Recognition of the damage-inducible protein DinB by a nanobody

A tryptophan set in a loop rich in aromatic side chains marked the binding site on the damage-inducible protein DinB. Around it lay largely hydrophobic strands, and helices bearing histidines and aspartates.

Target sequence: MINQSLLPELKHEAASTRKMLERVPFDKWSWKPHEKSMSLGDLATHVADLVNWTAFTIGTDEINWAEFKYNPPVPNSTEDLVAIAQKNEDASIAAMEAASDAQLMQPWTMRNGEAVFFTMPRVAVIRTFAMNHLVHHRGQLSVYLRLLGVPVPGMYGPTADES

Starting nanobody sequence: QVQLQESGGGLVQPGGSLRLSCAASGFDLIKYMMSWVRQAPGEGREWVSFIMAGDDTAYYADSVKGRFTIARDNVKNTLYLLMDSLKSDDTAVYYCAKLGSLGFADSTSYWGQGTQVTVSS

Backbone model:
């Protein structure tokens, strides 16, 4: 039920994210639009890794930053970046396909040691920290591409560069 | 080498204001979730606020919502906690913490040494 409503959205957003990441010019990896902004490479990598939050949230009961170890791949090309995103996409789709309503309604906790930041249903964590933040940062990435003179792919409709 | 150095604590009257600073070195603040945590005497550590990696989206504990503001200056690589309308219940040691992000290489959390805030009449 819940996964049947989220799965088409997840698949659509994943395909859209891949289209955007394919356009990232690796020779501009360290470029920033402003001194206070993330670099293109940091933002693009963040977008690719946000896709992983769905699978991680379904597959765990919590994140404890005091114990959490994660060594993400460092992209050496735009092709590597897209491969990272595709791996995360595949994992998230598979996890959502297998997720029951009961699992998605179970509480999930973010904490650092004994300091609990929040506890909320997995579906709420996925909505807030995976899907909404992905779309937000991907929107930022489209502006980066525009500023760099790179054609911006269509997302929810045509762009000046695509119909 | 990751270092977090808090400052700006002190003694203040109820209803007063303080600004805490957390100078960070060894990493780029914008790449990580950052947080403020406090510990009152004889209590466990209580989460105060965190700010998301890559933007200024911020979250607050109910006990401080509307009174405290977390902010960062990515040029100075410094995290802030602006505290208004202070109450005696806000008396605690305040810690800055670097959290992880699923998108970055170093997910290990780090804590500063803390800065004392005392609210007394």
């Amino acid at each position: 039920m819940i996964n049947q409503s989220l799965l088409p959205e997840l698949k659509h957003e994943a395909a859209s994210t891949r289209k955007m990441l394919e356009r990232v010019p690796f020779d501009k990896w360290s470029w920033k639009p402003h001194e206070k902004s993330m670099s293109l490479g940091d933002l693009a990598t963040h977008v690719a890794d946000l896709v992983n939050w769905t699978a991680f949230t379904i597959g765990t009961d919590e994140i404890n930053w005091a114990e959490f170890k994660y060594n993400p791949p460092v992209p050496n090309s735009t092709e590597d970046l897209v491969a990272i995103a595709q791996k995360n996409e595949d994992a998230s789709i598979a996890a959502m396909e297998a997720a029951s309503d009961a699992q998605l309604m179970q509480p999930w906790t973010m904490r650092n040691g004994e300091a609990v930041f929040f506890t909320m249903p997995r579906v709420a964590v996925i909505r807030t920290f995976a899907m909404n933040h992905l779309v937000h940062h991907r929107g930022q990435l489209s502006v980066y591409l525009r500023l760099l003179g790179v054609p911006v792919p269509g997302m929810y409709g045509p762009t000046a560069d695509e119909s | 080498q990751v270092q977090l150095q808090e400052s700006g604590g002190g003694l203040v009257q109820p209803g007063g204001s303080l600004r805490l600073s957390c100078a960070a070195s060894g990493f780029d603040l914008i790449k990580y979730m950052m947080s403020w945590v406090r510990q009152a005497p004889g209590e466990g550590r209580e989460w105060v606020s965190f700010i998301m990696a890559g933007d200024d989206t911020a979250y607050y504990a109910d006990s401080v919502k509307g009174r405290f503001t977390i902010a960062r200056d990515n040029v100075k690589n410094t995290l802030y906690l602006l505290m208004d309308s202070l109450k005696s219940d806000d008396t605690a040691v305040y810690y800055c913490a670097k959290l992880g992000s699923l998108g970055f290489a170093d997910s290990t959390s780090y804590w500063g040494q803390g800065t004392q805030v005392t609210v007394s009449s």

Structures and binding changes alike were computed, not measured at the bench. Residues are numbered sequentially along each chain, not by an antibody scheme.

In the starting model, that tryptophan, Trp65, met Leu99 and Ser109 of the binder's third complementarity-determining region, CDR3. The binder's CDR1 reached target Met38 and Asp42, its CDR2 lay against target Phe129, His133, His136 and His137, and its framework covered the target strand from Ala115 to Phe117.

1. G103S left the nanobody a far stronger predicted binder than the starting design. Gly103, in CDR3, had only grazed target Thr45, Asp49, Tyr70 and Pro72. Serine hydrogen-bonded to target His46 and rested against Asp49, so a small hydroxyl group seemed well suited to this polar helix face. Binder Phe104, Ser107 and Thr108 also gained contacts, suggesting that the loop as a whole sat better. The mutant became the running best.

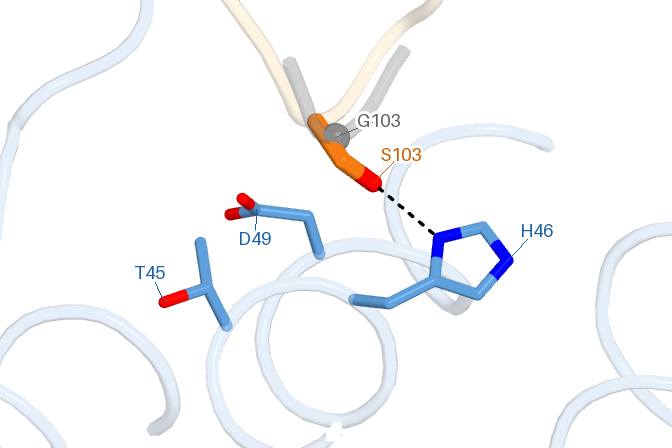
G103S beside target Thr45, His46 and Asp49, with the old side chain in gray, the new in orange and target residues in blue. Throughout, dashed lines are the polar contacts of just the one model drawn; the discussion ignores those that don't recur across predictions.

2. With K31V, the nanobody likely ranked far below the running best as a binder. Lys31 of CDR1 had formed a salt bridge with target Asp42. Valine still touched the aspartate but could not answer its charge, a loss perhaps sharpened by the binder's own Asp28 nearby. Binder Ile30 also parted from target Ser37, and binder Thr108 lost its hydrogen bond to the target backbone.

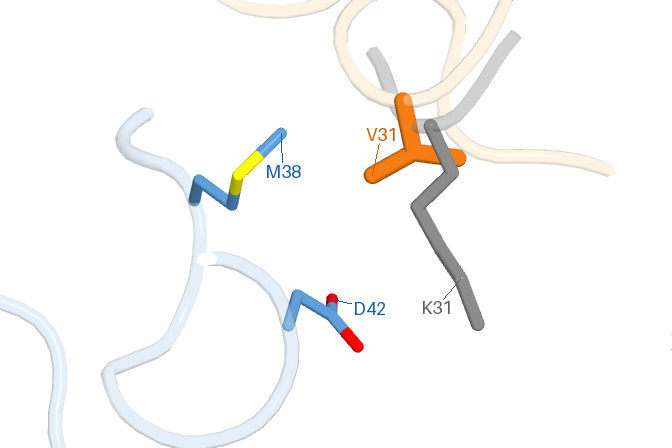
K31V with target Met38 and Asp42.

3. Computed against the target, G54W with S101K placed far below the running best. Gly54 of CDR2 had lightly touched target Met38, His137 and Gln140, and Ser101 of CDR3 had skirted target Trp65, Phe68 and Tyr70. The mutant could not be placed reliably on DinB. Either larger side chain may have lacked room, but their effects could not be separated.

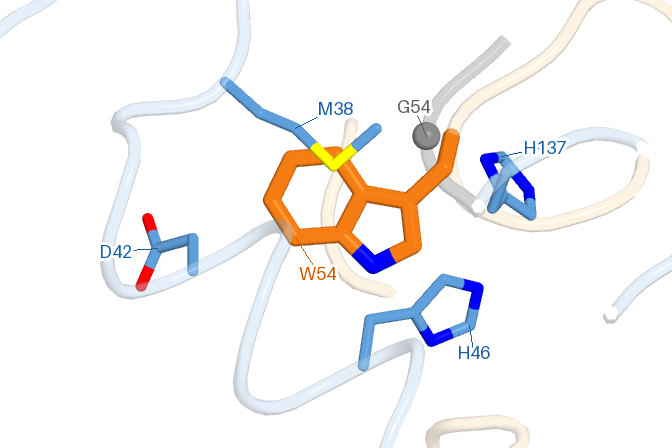
G54W among target Met38, Asp42, His46 and His137.

4. Once S103T was made, binding was expected to decrease relative to the running best. Threonine kept the hydrogen bond to target His46 and the contact with Asp49, and also pressed against target Thr45 and His46. Binder Phe104 lost its contact with that histidine, and binder Ser109 its hydrogen bond to target Ala66. The added methyl group may have nudged CDR3 out of its favored position.

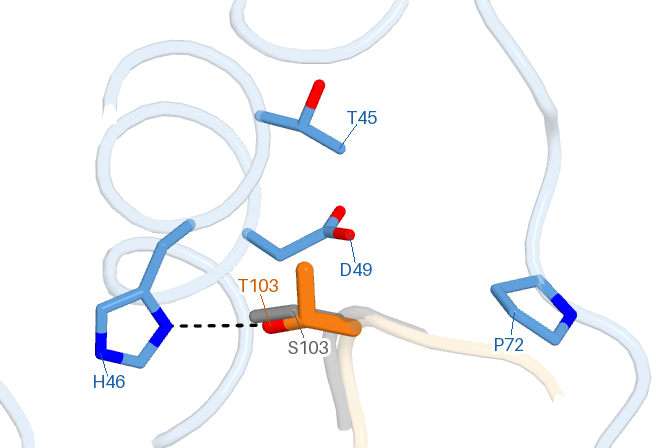
S103T with target Thr45, His46, Asp49 and Pro72.

5. S35F appeared to impair predicted binding severely. The small Ser35 of CDR1 had lain against target Phe117, and with phenylalanine in its place no dependable arrangement of the complex emerged. Aromatic rings often pair well, but there was probably too little space for another one here.

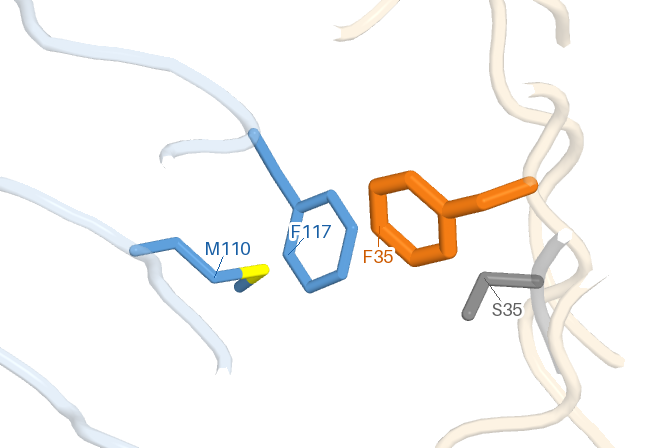
S35F beside target Met110 and Phe117.

6. S109E made the nanobody a much weaker binder in the prediction. Ser109 of CDR3 had hydrogen-bonded to the backbone of target Trp65 and Ala66, and to target Asn112. Glutamate retained the bond to Asn112 and touched Ala66, but lost the backbone bonds and the packing against Trp65. The short serine presumably let the two chains approach more closely than a long, charged residue could.

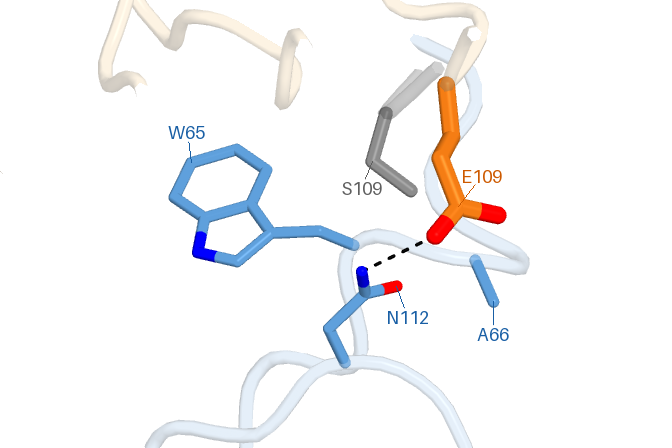
S109E with target Trp65, Ala66 and Asn112.

7. With S103Y and S107P together, the binder was predicted to rank far below the running best. In CDR3, Ser103 had hydrogen-bonded to target His46, and Ser107 to the backbone of target Phe68 and Tyr70. The mutant had no trustworthy bound structure. Tyrosine may have crowded the helix, or proline, which restricts the backbone and cannot donate a hydrogen bond, may have distorted the loop.

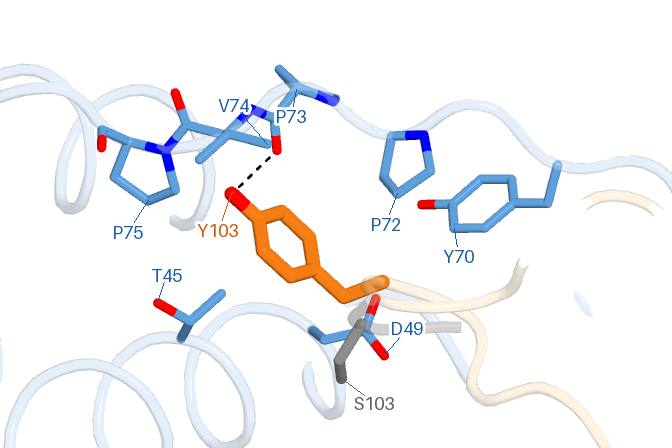
S103Y near target Thr45, Asp49, Tyr70 and Pro72 to Pro75.

8. Modelling of T108G against the target placed it above the running best. Thr108 of CDR3 had hydrogen-bonded to the backbone of target Phe68, whereas glycine bonded to it backbone to backbone. Binder Ser107 gave up its bonds to that target loop, but binder Leu102 gained a backbone bond to target Tyr70 and a contact with Phe56, and binder Met33 reached target Trp65. Glycine's flexibility plausibly allowed this resettling. The substitution was carried forward alongside G103S.

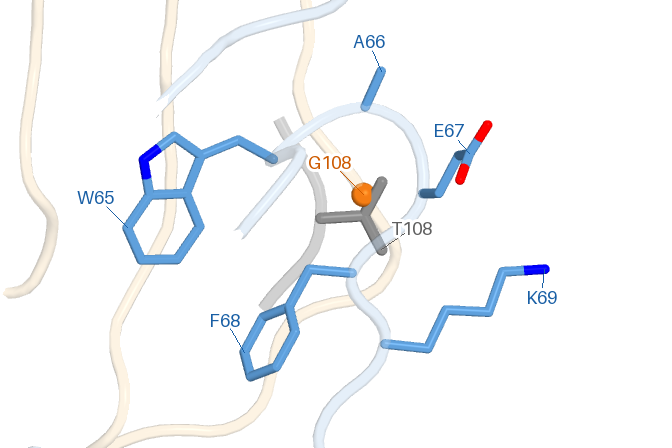
T108G along the target loop from Trp65 to Lys69.

9. For the L102F mutant, binding was expected to stay about level with the running best. Leu102 of CDR3 had nestled among target Trp53, Phe56 and Phe68. Phenylalanine kept these neighbors and added target Ile63, but the backbone hydrogen bond to target Tyr70 disappeared. Gain and loss may have cancelled, and the running best was unchanged.

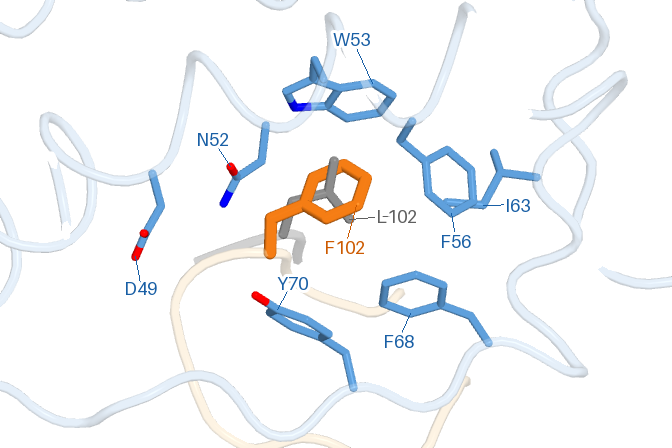
L102F among target Trp53, Phe56, Ile63, Phe68 and Tyr70.

10. D55G appeared to weaken modelled binding. Asp55 of CDR2 had hydrogen-bonded to target His136 and lain against His137, while glycine kept only a faint contact with the latter. A carboxylate is a good acceptor for a histidine ring's hydrogen bond, and its removal was the likely cost.

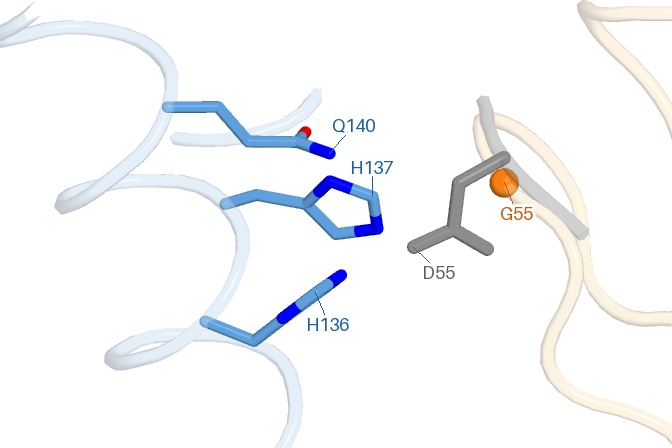
D55G with target His136, His137 and Gln140.

11. I30Q left the nanobody a weaker predicted binder. Ile30 of CDR1 had covered Ser37 and Met38 in a target loop, and glutamine reached only Met38. A branched, nonpolar side chain apparently fitted beside the methionine better than a flexible amide did.

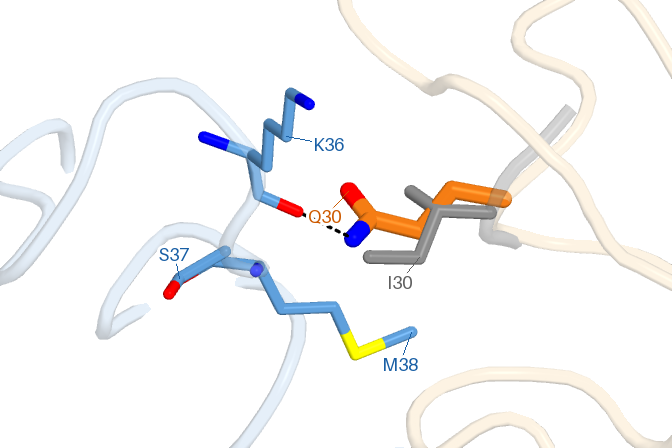
I30Q beside target Lys36, Ser37 and Met38.

12. With D106Y, predicted binding ranked below that of the running best. This CDR3 position kept its backbone hydrogen bond with target Tyr70, and tyrosine added packing against target Trp65 and Phe68 and a bond to the Trp65 backbone. Elsewhere, binder Ser35 lost touch with target Phe117. The contacts, mostly gains, did not readily explain the decline.

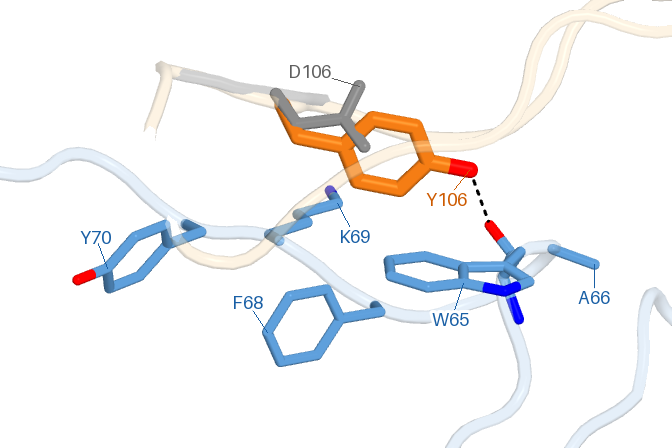
D106Y with target Trp65, Phe68 and Tyr70.

13. Computation placed F104M far below the running best. Phe104 of CDR3 had rested on Asp42 and Thr45 of the target helix, whereas methionine made only glancing contacts. Despite some gains elsewhere, binder Leu102 and Asp106 both lost their backbone bonds to target Tyr70. The flat, rigid ring may have braced CDR3 as well as covering the helix.

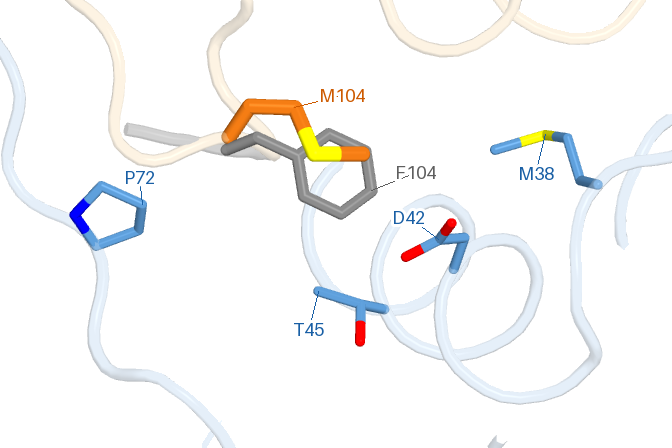
F104M with target Met38, Asp42, Thr45 and Pro72.

14. Once L102F was combined with D106G, binding was expected to increase relative to the running best. Binder Phe102 added target Asn52 and Ile63 to the leucine's aromatic neighbors, this time keeping the backbone bond to target Tyr70. Binder Gly106 preserved its own bond to that tyrosine, and binder Met33, Asp55 and Tyr59 gained contacts. Since L102F alone had been neutral, glycine probably helped, either independently or by letting the loop accommodate the ring. Both substitutions were carried forward.

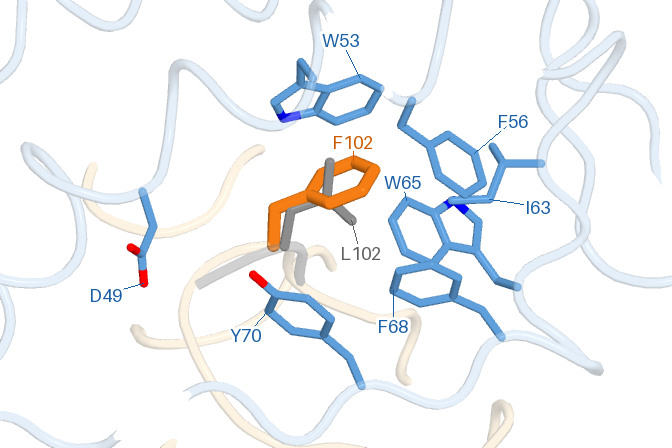
L102F surrounded by target Trp53, Phe56, Ile63, Trp65, Phe68 and Tyr70.

15. F104V appeared to impair computed binding. Binder Phe104 had spanned target Met38, Asp42 and Thr45, but valine merely brushed target Tyr70 and Pro72, and binder Phe102 slipped away from target Ile63. A restored salt bridge between binder Lys31 and target Asp42 did not make up the difference. Like methionine, valine suggested that hydrophobicity was insufficient here without the breadth of a ring.

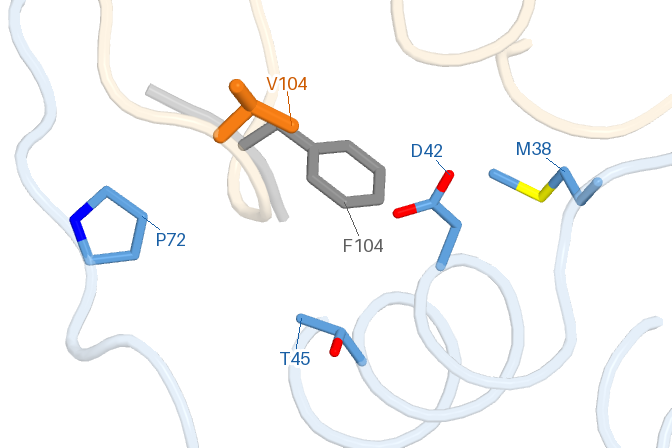
F104V with target Met38, Asp42, Thr45 and Pro72.

16. F104V with G106E left the nanobody a far weaker predicted binder. Valine again lost the contacts of the ring, while glutamate lay against target Phe68 and kept the backbone bond with Tyr70. Binder Ser103 no longer packed against target His46, nor binder Tyr59 against target Phe129. The fall exceeded that of F104V alone, implying a further cost from glutamate, perhaps through a stiffer loop or a charge set against a nonpolar ring.

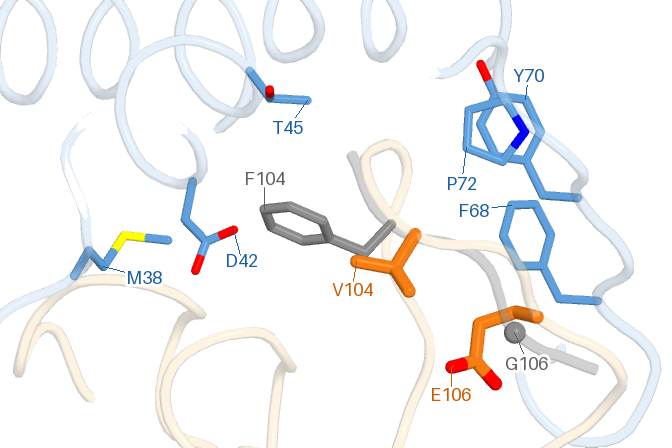
F104V and G106E with target Met38, Asp42, Thr45, Phe68, Tyr70 and Pro72.

17. With L99K and G106L, the binder was expected to rank far below the running best. Binder Leu99 had sat among target Trp65, Asn112 and Phe117, and binder Gly106 had paired with the backbone of target Tyr70. The mutant's position on DinB was uncertain. A charge between aromatic rings and the loss of a flexible glycine were both plausible causes, and neither was tested alone.

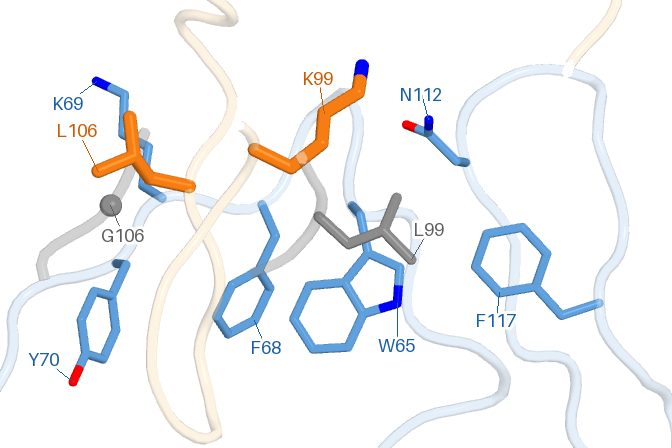
G106L and L99K with target Trp65, Phe68, Tyr70, Asn112 and Phe117.

18. Modelled against the target, G100V fell far below the running best. Gly100 of CDR3 had made only marginal contact with target Trp65, yet valine yielded no convincing complex. The position may have needed a backbone shape open only to glycine, or lacked room for a branched side chain.

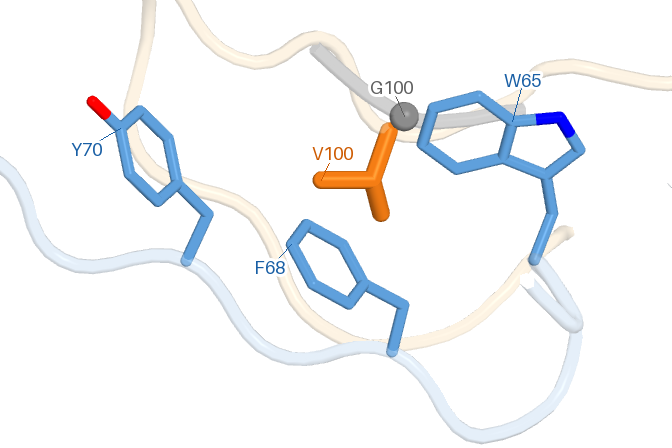
G100V near target Trp65, Phe68 and Tyr70.

The best design overall was mutant 14, which carried L102F, G103S, D106G and T108G, all in CDR3, and was predicted to bind far better than the starting nanobody.

Final sequence: QVQLQESGGGLVQPGGSLRLSCAASGFDLIKYMMSWVRQAPGEGREWVSFIMAGDDTAYYADSVKGRFTIARDNVKNTLYLLMDSLKSDDTAVYYCAKLGSFSFAGSGSYWGQGTQVTVSS

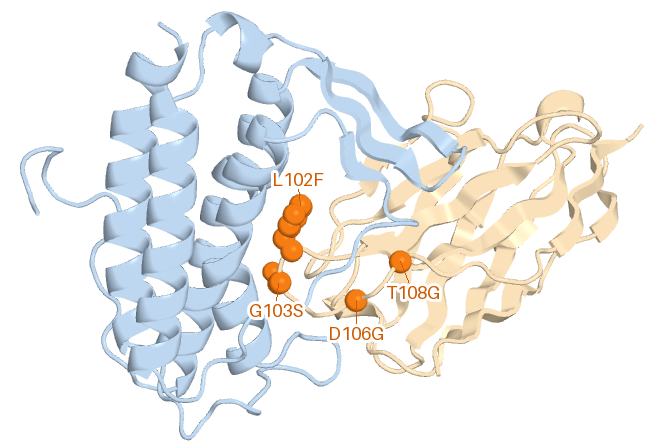
The whole final complex, with the target in pale blue, the binder in pale orange and the side chains that differ from the start as orange spheres.

The predictions favored a binder whose CDR3 paired with the backbone of the target loop from Trp65 to Tyr70, using serine at binder position 109 and glycine at 108 and, alongside Phe102, at 106. They favored a large hydrophobic residue at 102 among target Trp53, Phe56 and Phe68, serine at 103 for target His46, and phenylalanine at 104 over target Asp42 and Thr45.

Outside CDR3, the preferred binder residues were Ile30 beside target Met38, Lys31 near target Asp42 (although the final model lacked their salt bridge), and Asp55 facing target His136 and His137. Binder Trp47, Phe50 and Leu99 supplied hydrophobic packing around target Phe117, though none was varied alone.

The predictions disfavored added bulk at binder positions 35, 100 and 103, glutamate at 109, large side chains at 106 and loss of the ring at 104. Along the target's aromatic loop, small residues that allowed backbone hydrogen bonds generally fared better than larger ones, even when these offered extra contacts.